# A minibinder against a mycobacterial polyketide cyclase family protein

The target is a Mycobacteriaceae protein of the polyketide cyclase / dehydrase and lipid transport family, possibly a single domain of it. The site combines its N-terminal strand with a helical surface near its C-terminus.

Target sequence: MASIETSRIIDASQKNVWDVVADPRKFEQWNTLHTRWEGEPPRELALGSQVTEVVSIMKIPNTVTFTAVAFEPPNQVSLAGKGTGGMNVALTFSVAPDGDSKSIATITVDVAGALLFGPMGKRVEKTLVAELVASLDNIAAML

The starting binder, 63 residues long: MRRRLTGSVRLTNGTRVTYRQEADSDEEIRRARVSMRANLLAFNDDGRLDPGSYRESFEPLAQ

Modelled complex:
Amino acid sequence: MASIETSRIIDASQKNVWDVVADPRKFEQWNTLHTRWEGEPPRELALGSQVTEVVSIMKIPNTVTFTAVAFEPPNQVSLAGKGTGGMNVALTFSVAPDGDSKSIATITVDVAGALLFGPMGKRVEKTLVAELVASLDNIAAML
Amino acid sequence: MRRRLTGSVRLTNGTRVTYRQEADSDEEIRRARVSMRANLLAFNDDGRLDPGSYRESFEPLAQ
Repeated sequence: MASIETSRIIDASQKNVWDVVADPRKFEQWNTLHTRWEGEPPRELALGSQVTEVVSIMKIPNTVTFTAVAFEPPNQVSLAGKGTGGMNVALTFSVAPDGDSKSIATITVDVAGALLFGPMGKRVEKTLVAELVASLDNIAAML
Repeated sequence: MRRRLTGSVRLTNGTRVTYRQEADSDEEIRRARVSMRANLLAFNDDGRLDPGSYRESFEPLAQ
């Protein structure tokens, strides 16, 4: 089990940050791992929502079906994902207020499964760290 | 004994990156530490790492 958490202060209200990170239609604007949704994503997530995303790691596409297992707007949403090859991934987007005009945005990725072993797993971890940092920078630039 | 390895850095723009991994053996922890440190310190290669911000810790879990 490995977990990567990235967080930063964003110069926008909790609501404004939440409206970006929790909207599946906006993923393509900030999420550097995102390639496409399979099917039409919902306008809004809700507990039990299921979405299928093609993500790209080191230019290798992976199809992951996520289920929203926690949904507490405007604070947090957790997506439990199952990919091909027995990979389990969890994504958590959290937004906390930092006063009236700023927020702390956090993206946490939890990964478990056979793909974490050996040299390939180390490269996946390195890529995830870099992509999560870049994604947070993108979110900040949108706001 | 199951243990949690934690490592973190700050970047020059204020971003904090935290890596956590659980393992059951000294060998697993040793390998995880090497990988974690390399990944986190790689931000230094292009000047994005806040100097001296690297932290690591180990803690036991199930007791």

The binder's second strand pairs with the target backbone at M1, S3, E5 and S7, while its first helix rests against target K126, V129 and V133. The structures and all effects on binding are computed, so they are presumably fair estimates, but none has been measured. Each mutant is built on and compared with the current lead, the best design up to that point.

## The paired strand and its surroundings

With Y to L at position 19 of the binder, predicted affinity is higher. The tyrosine packs against target I4 and E125 and hydrogen bonds to E125. Leucine gives up that bond, keeps the packing and reaches target V129, while binder Q21 and E28 settle against target F117. A smaller aliphatic side chain seems to fit better between the target's strand and helix. This mutant becomes the current lead.

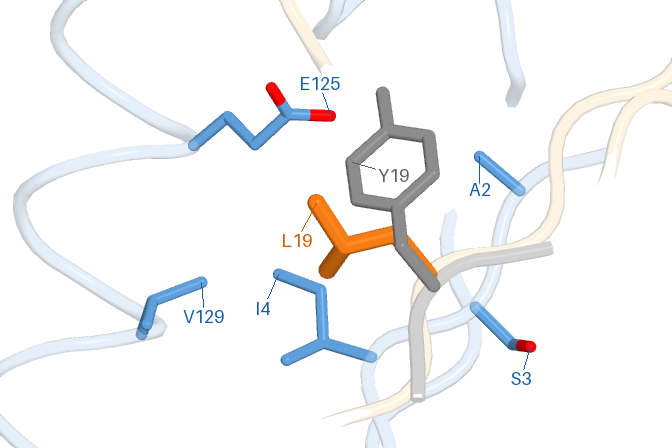
Y to L at position 19, with the old side chain in gray, the new one in orange, and target residues including I4, E125 and V129 in blue. Here and below, any dashes link polar atoms that lie close in one sampled model; the text counts only contacts that most of the models share.

The next mutant combines R to K at position 16, T to E at 18, Q to A at 21 and E to Y at 28, and predicted binding is about the same. Binder Y28 adds packing on target G113 and a hydrogen bond to the target's M1 backbone, but binder E18 puts a negative charge beside target E5. Gains and costs may cancel, and none of these substitutions is kept.

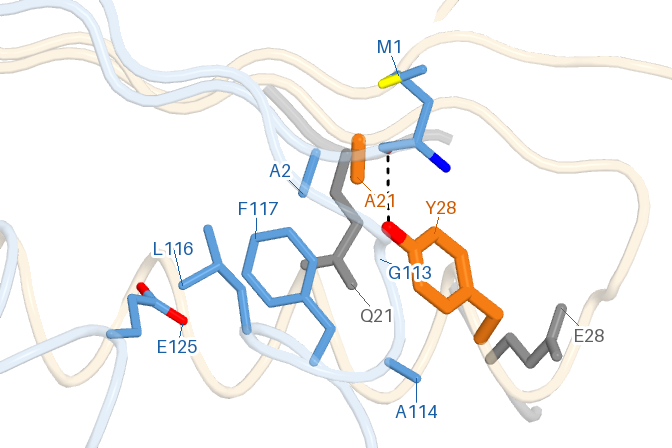
Q to A at position 21 and E to Y at position 28, near target M1, G113 and F117.

Computed binding goes down with R to H at position 48. This binder loop arginine only grazes target V133, and histidine makes no lasting contact. Binder E28 also leaves target F117, but the local contacts do little to explain the result. Arginine stays.

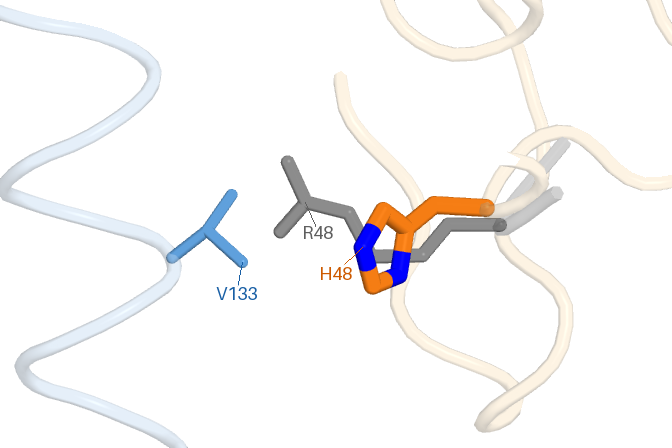
R to H at position 48, shown with target V133.

Pairing R to K at position 16 with L to F at position 19 makes predicted binding weaker. Binder K16 keeps the backbone pairing with target S7. Binder F19 gains target A2 but loses V129, and binder Q21 comes away from target F117. An aromatic ring may be too bulky here, as the tyrosine result suggests, though this mutant does not isolate it. The lead is unchanged.

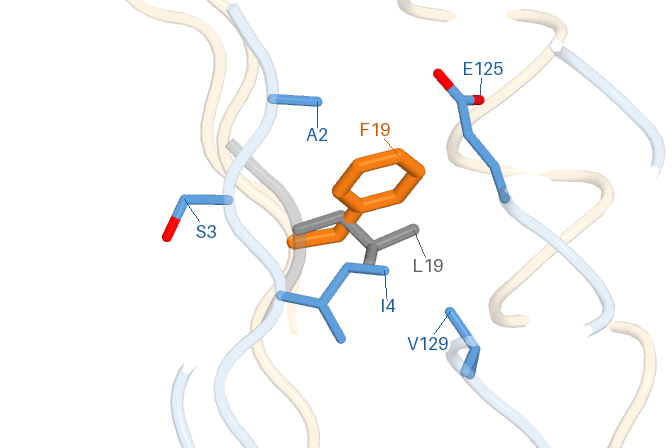
L to F at position 19, among target A2, I4, E125 and V129.

R to V at position 16 leaves predicted affinity essentially unchanged. Both residues bond to target S7 through the backbone, which probably explains why the side chain matters so little. The substitution is not adopted.

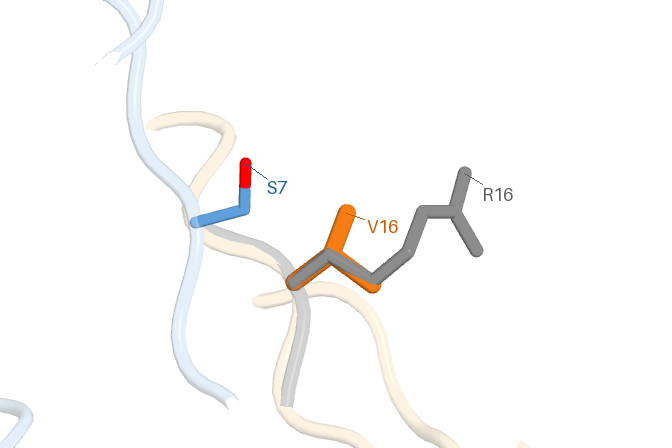
R to V at position 16, opposite target S7.

## The strand and the helix face

A mutant with T to I at position 18 and N to I at position 39 is predicted to bind more tightly. Binder I18 keeps the backbone pairing with target E5 and now packs against that residue too. On the binder helix, N39 hydrogen bonds to target E125 and the K122 backbone; isoleucine trades those bonds for packing across target E125, K126 and V129. Binder V17 and L19 lose touch with V129. Added nonpolar contact may account for the gain, but neither substitution can be credited alone. Both enter the current lead.

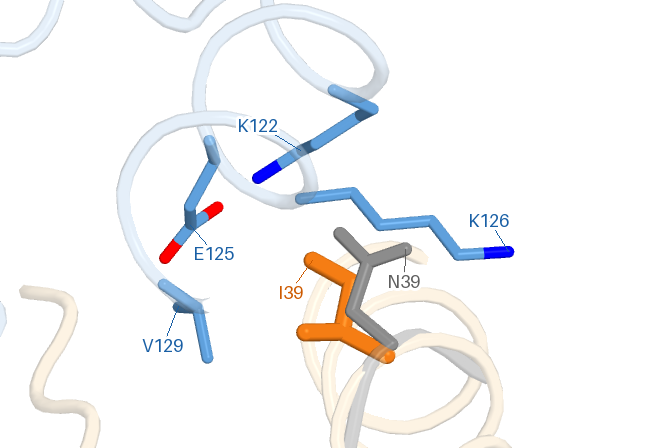
N to I at position 39, facing target K122, E125, K126 and V129.

Computed binding holds about level with Q to F at position 21. Glutamine only brushes target M1, A2 and F117, whereas phenylalanine packs against A2 and F117. The extra contact brings no clear benefit, so the lead keeps glutamine.

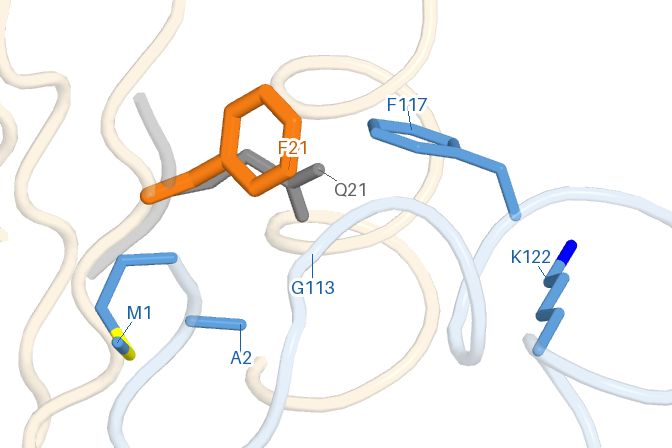
Q to F at position 21, near target M1, A2 and F117.

With G to A at position 14 and R to L at position 20, predicted binding is far weaker. The mutant cannot be placed reliably on the target, so its contacts are unknown. In the lead, binder R20 forms a salt bridge with target E5, which leucine cannot make. Binder G14 lies at the start of the pairing strand, where alanine might strain the backbone. Either could be responsible, and both are dropped.

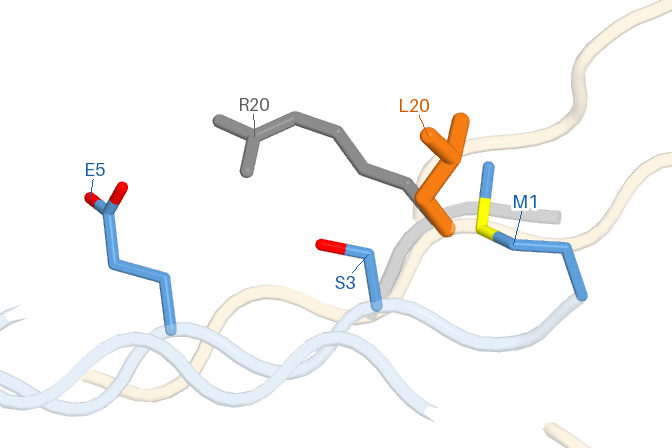
R to L at position 20, shown with target M1, S3 and E5.

Predicted affinity is higher for a mutant carrying Q to F at position 21, R to E at 31, M to R at 36 and A to P at 62. Binder F21 packs on target G113 and F117, and binder E28 and E31 also gather on F117. Where methionine made no stable contact, binder R36 forms a salt bridge with target E125 and a hydrogen bond to the target's L116 backbone. Binder P62 stays out of the interface. Since F21 alone made little difference, the gain probably needs at least one of the others. All four are carried into the current lead.

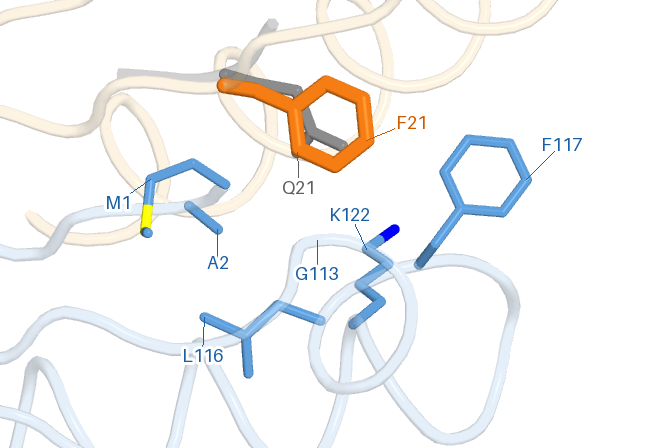
Q to F at position 21, with target G113, L116 and F117 nearby.

The reversal I to N at position 39 has little effect on predicted binding. Asparagine recovers its hydrogen bonds to target E125 and the K122 backbone, and binder V17 returns to target V129. Polar bonding and nonpolar packing appear roughly interchangeable at this position. The lead retains isoleucine.

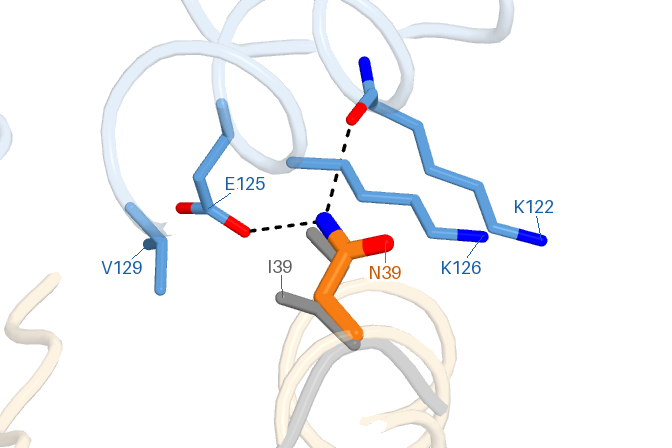
I to N at position 39, beside target K122, E125, K126 and V129.

## The strand edge and flanking loops

For R to Y at position 20, computed binding goes down. Tyrosine preserves the backbone pairing with target S3 and packs against it, but the salt bridge to target E5 is gone, as is binder R36's bond to target L116. Packing seems a poor replacement for the charge pair, and arginine stays.

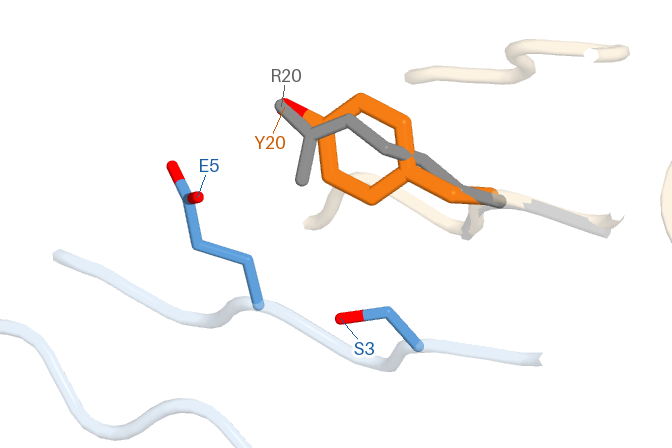
R to Y at position 20, across from target S3 and E5.

On the present lead, R to V at position 16 again leaves predicted affinity about where it was. The backbone pairing with target S7 persists, supporting the view that this side chain is flexible in identity. The lead is unchanged.

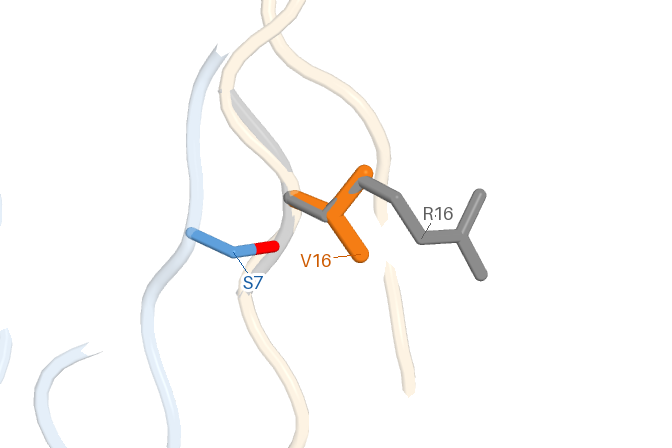
R to V at position 16, next to target S7.

N to K at position 13 makes no clear difference to computed binding. The binder loop loses its hydrogen bond to target D137, and lysine lies against target R8 despite their like charges. A new backbone bond between binder G14 and target I9 may compensate. Asparagine is kept.

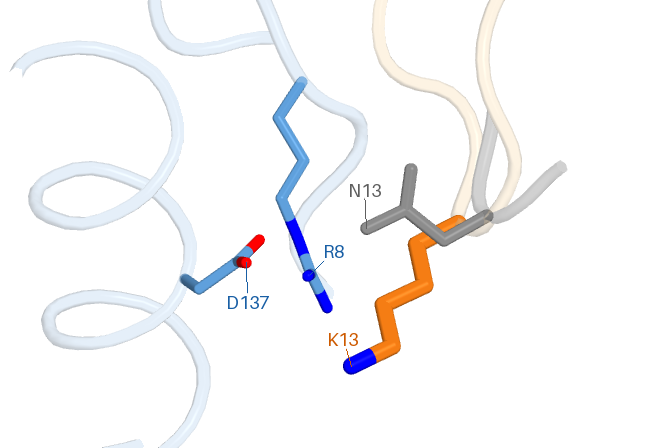
N to K at position 13, shown with target R8 and D137.

Predicted binding is weaker with I to S at position 18. Serine maintains the backbone pairing with target E5 but no longer packs against it. Binder R20 also loses its salt bridge, F21 leaves target F117, and R36 releases target L116. Isoleucine favors strand conformations and may help hold this whole stretch in place, so it remains in the lead.

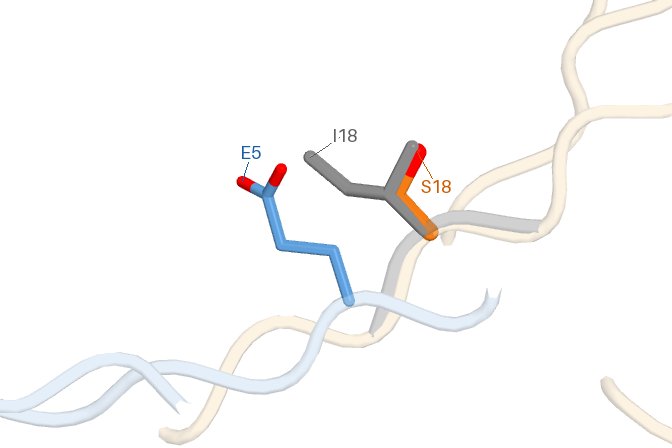
I to S at position 18, beside target E5.

The mutant with L to S at position 19 and E to D at position 31 is predicted to bind more weakly. Binder S19 hydrogen bonds to target E125 but gives up the packing on I4, while binder D31 still touches target F117. Lost hydrophobic contact is a plausible cause, though the substitutions are not separated. Neither is kept.

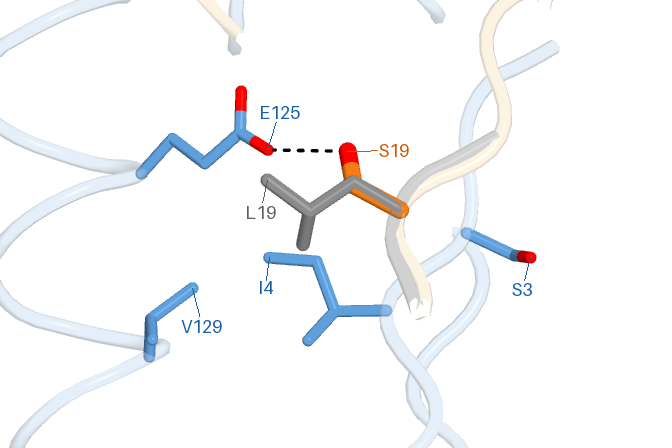
L to S at position 19, among target I4, E125 and V129.

Predicted affinity is lower with E to I at position 22 and R to W at position 48. Binder I22 keeps the backbone bond to target M1, and binder W48 makes no persistent contact where arginine skimmed target V133. These contacts do not explain the drop, although it echoes the earlier replacement of R48. The lead stands.

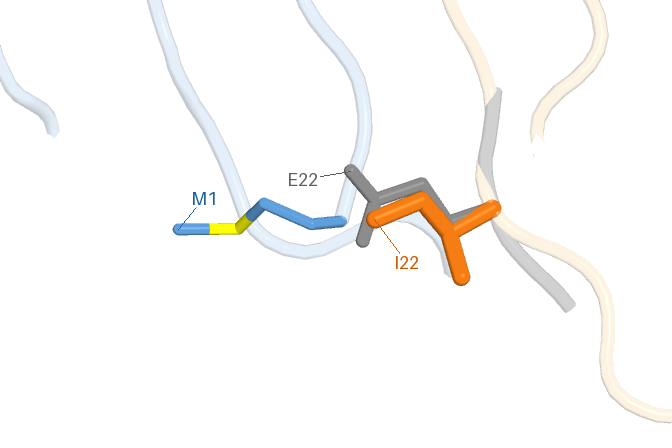
E to I at position 22, opposite target M1.

Combining V to E at position 17, R to K at 20, F to Y at 21 and E to L at 31 sends computed binding sharply down. No dependable binding position emerges, so new contacts cannot be read. Glutamate puts a charge where binder V17 packs on target T6, and lysine may not reproduce arginine's salt bridge to target E5. The other two substitutions alter the binder's contact with target F117. The cause cannot be assigned, and all are discarded.

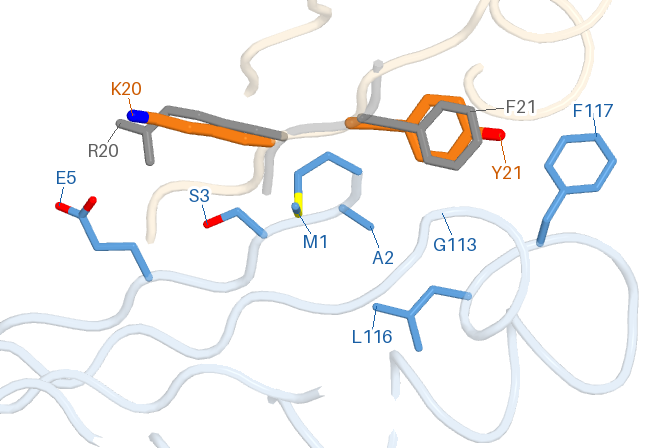
F to Y at position 21 and R to K at position 20, laid onto the earlier design's pose near target S3, E5, G113 and F117.

## The whole interface

The best design is the lead that introduced F21, E31, R36 and P62, and it also carries I18, L19 and I39. Its predicted binding is far stronger than that of the starting binder, and its interface is modelled with confidence.

Final sequence: MRRRLTGSVRLTNGTRVILRFEADSDEEIREARVSRRAILLAFNDDGRLDPGSYRESFEPLPQ

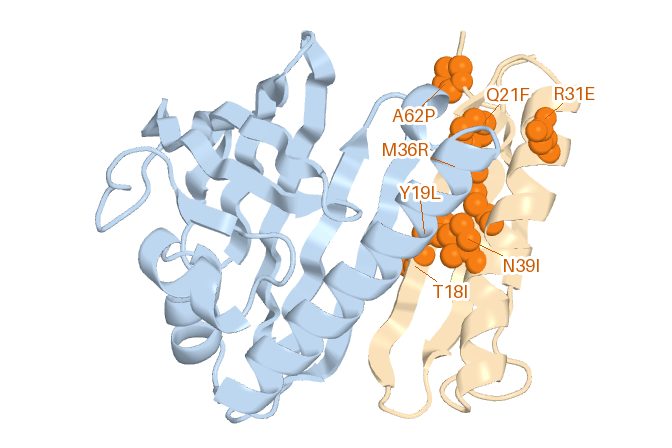
The final complex, with the target in pale blue, the binder in pale orange and side chains that differ from the start as orange spheres.

The predictions favor a binder strand paired along target M1 to S7, with isoleucine at binder position 18 against target E5, a medium aliphatic residue at 19 against target I4, and arginine at 20 bridging to E5. On the helical side, the favored design surrounds target F117 with binder F21, E28 and E31, pairs binder R36 with target E125, and covers target V129 and V133 with binder F43 and L11. The individual worth of those contacts is less certain.

Binder positions 13, 16 and 39 tolerate the alternatives tried. The predictions argue against serine at 18 and against replacing R20 or, for unclear reasons, R48. They also lean against aromatic or small polar residues at 19, and, on evidence only from combined substitutions, suggest caution in changing binder G14 or putting a charge at 17.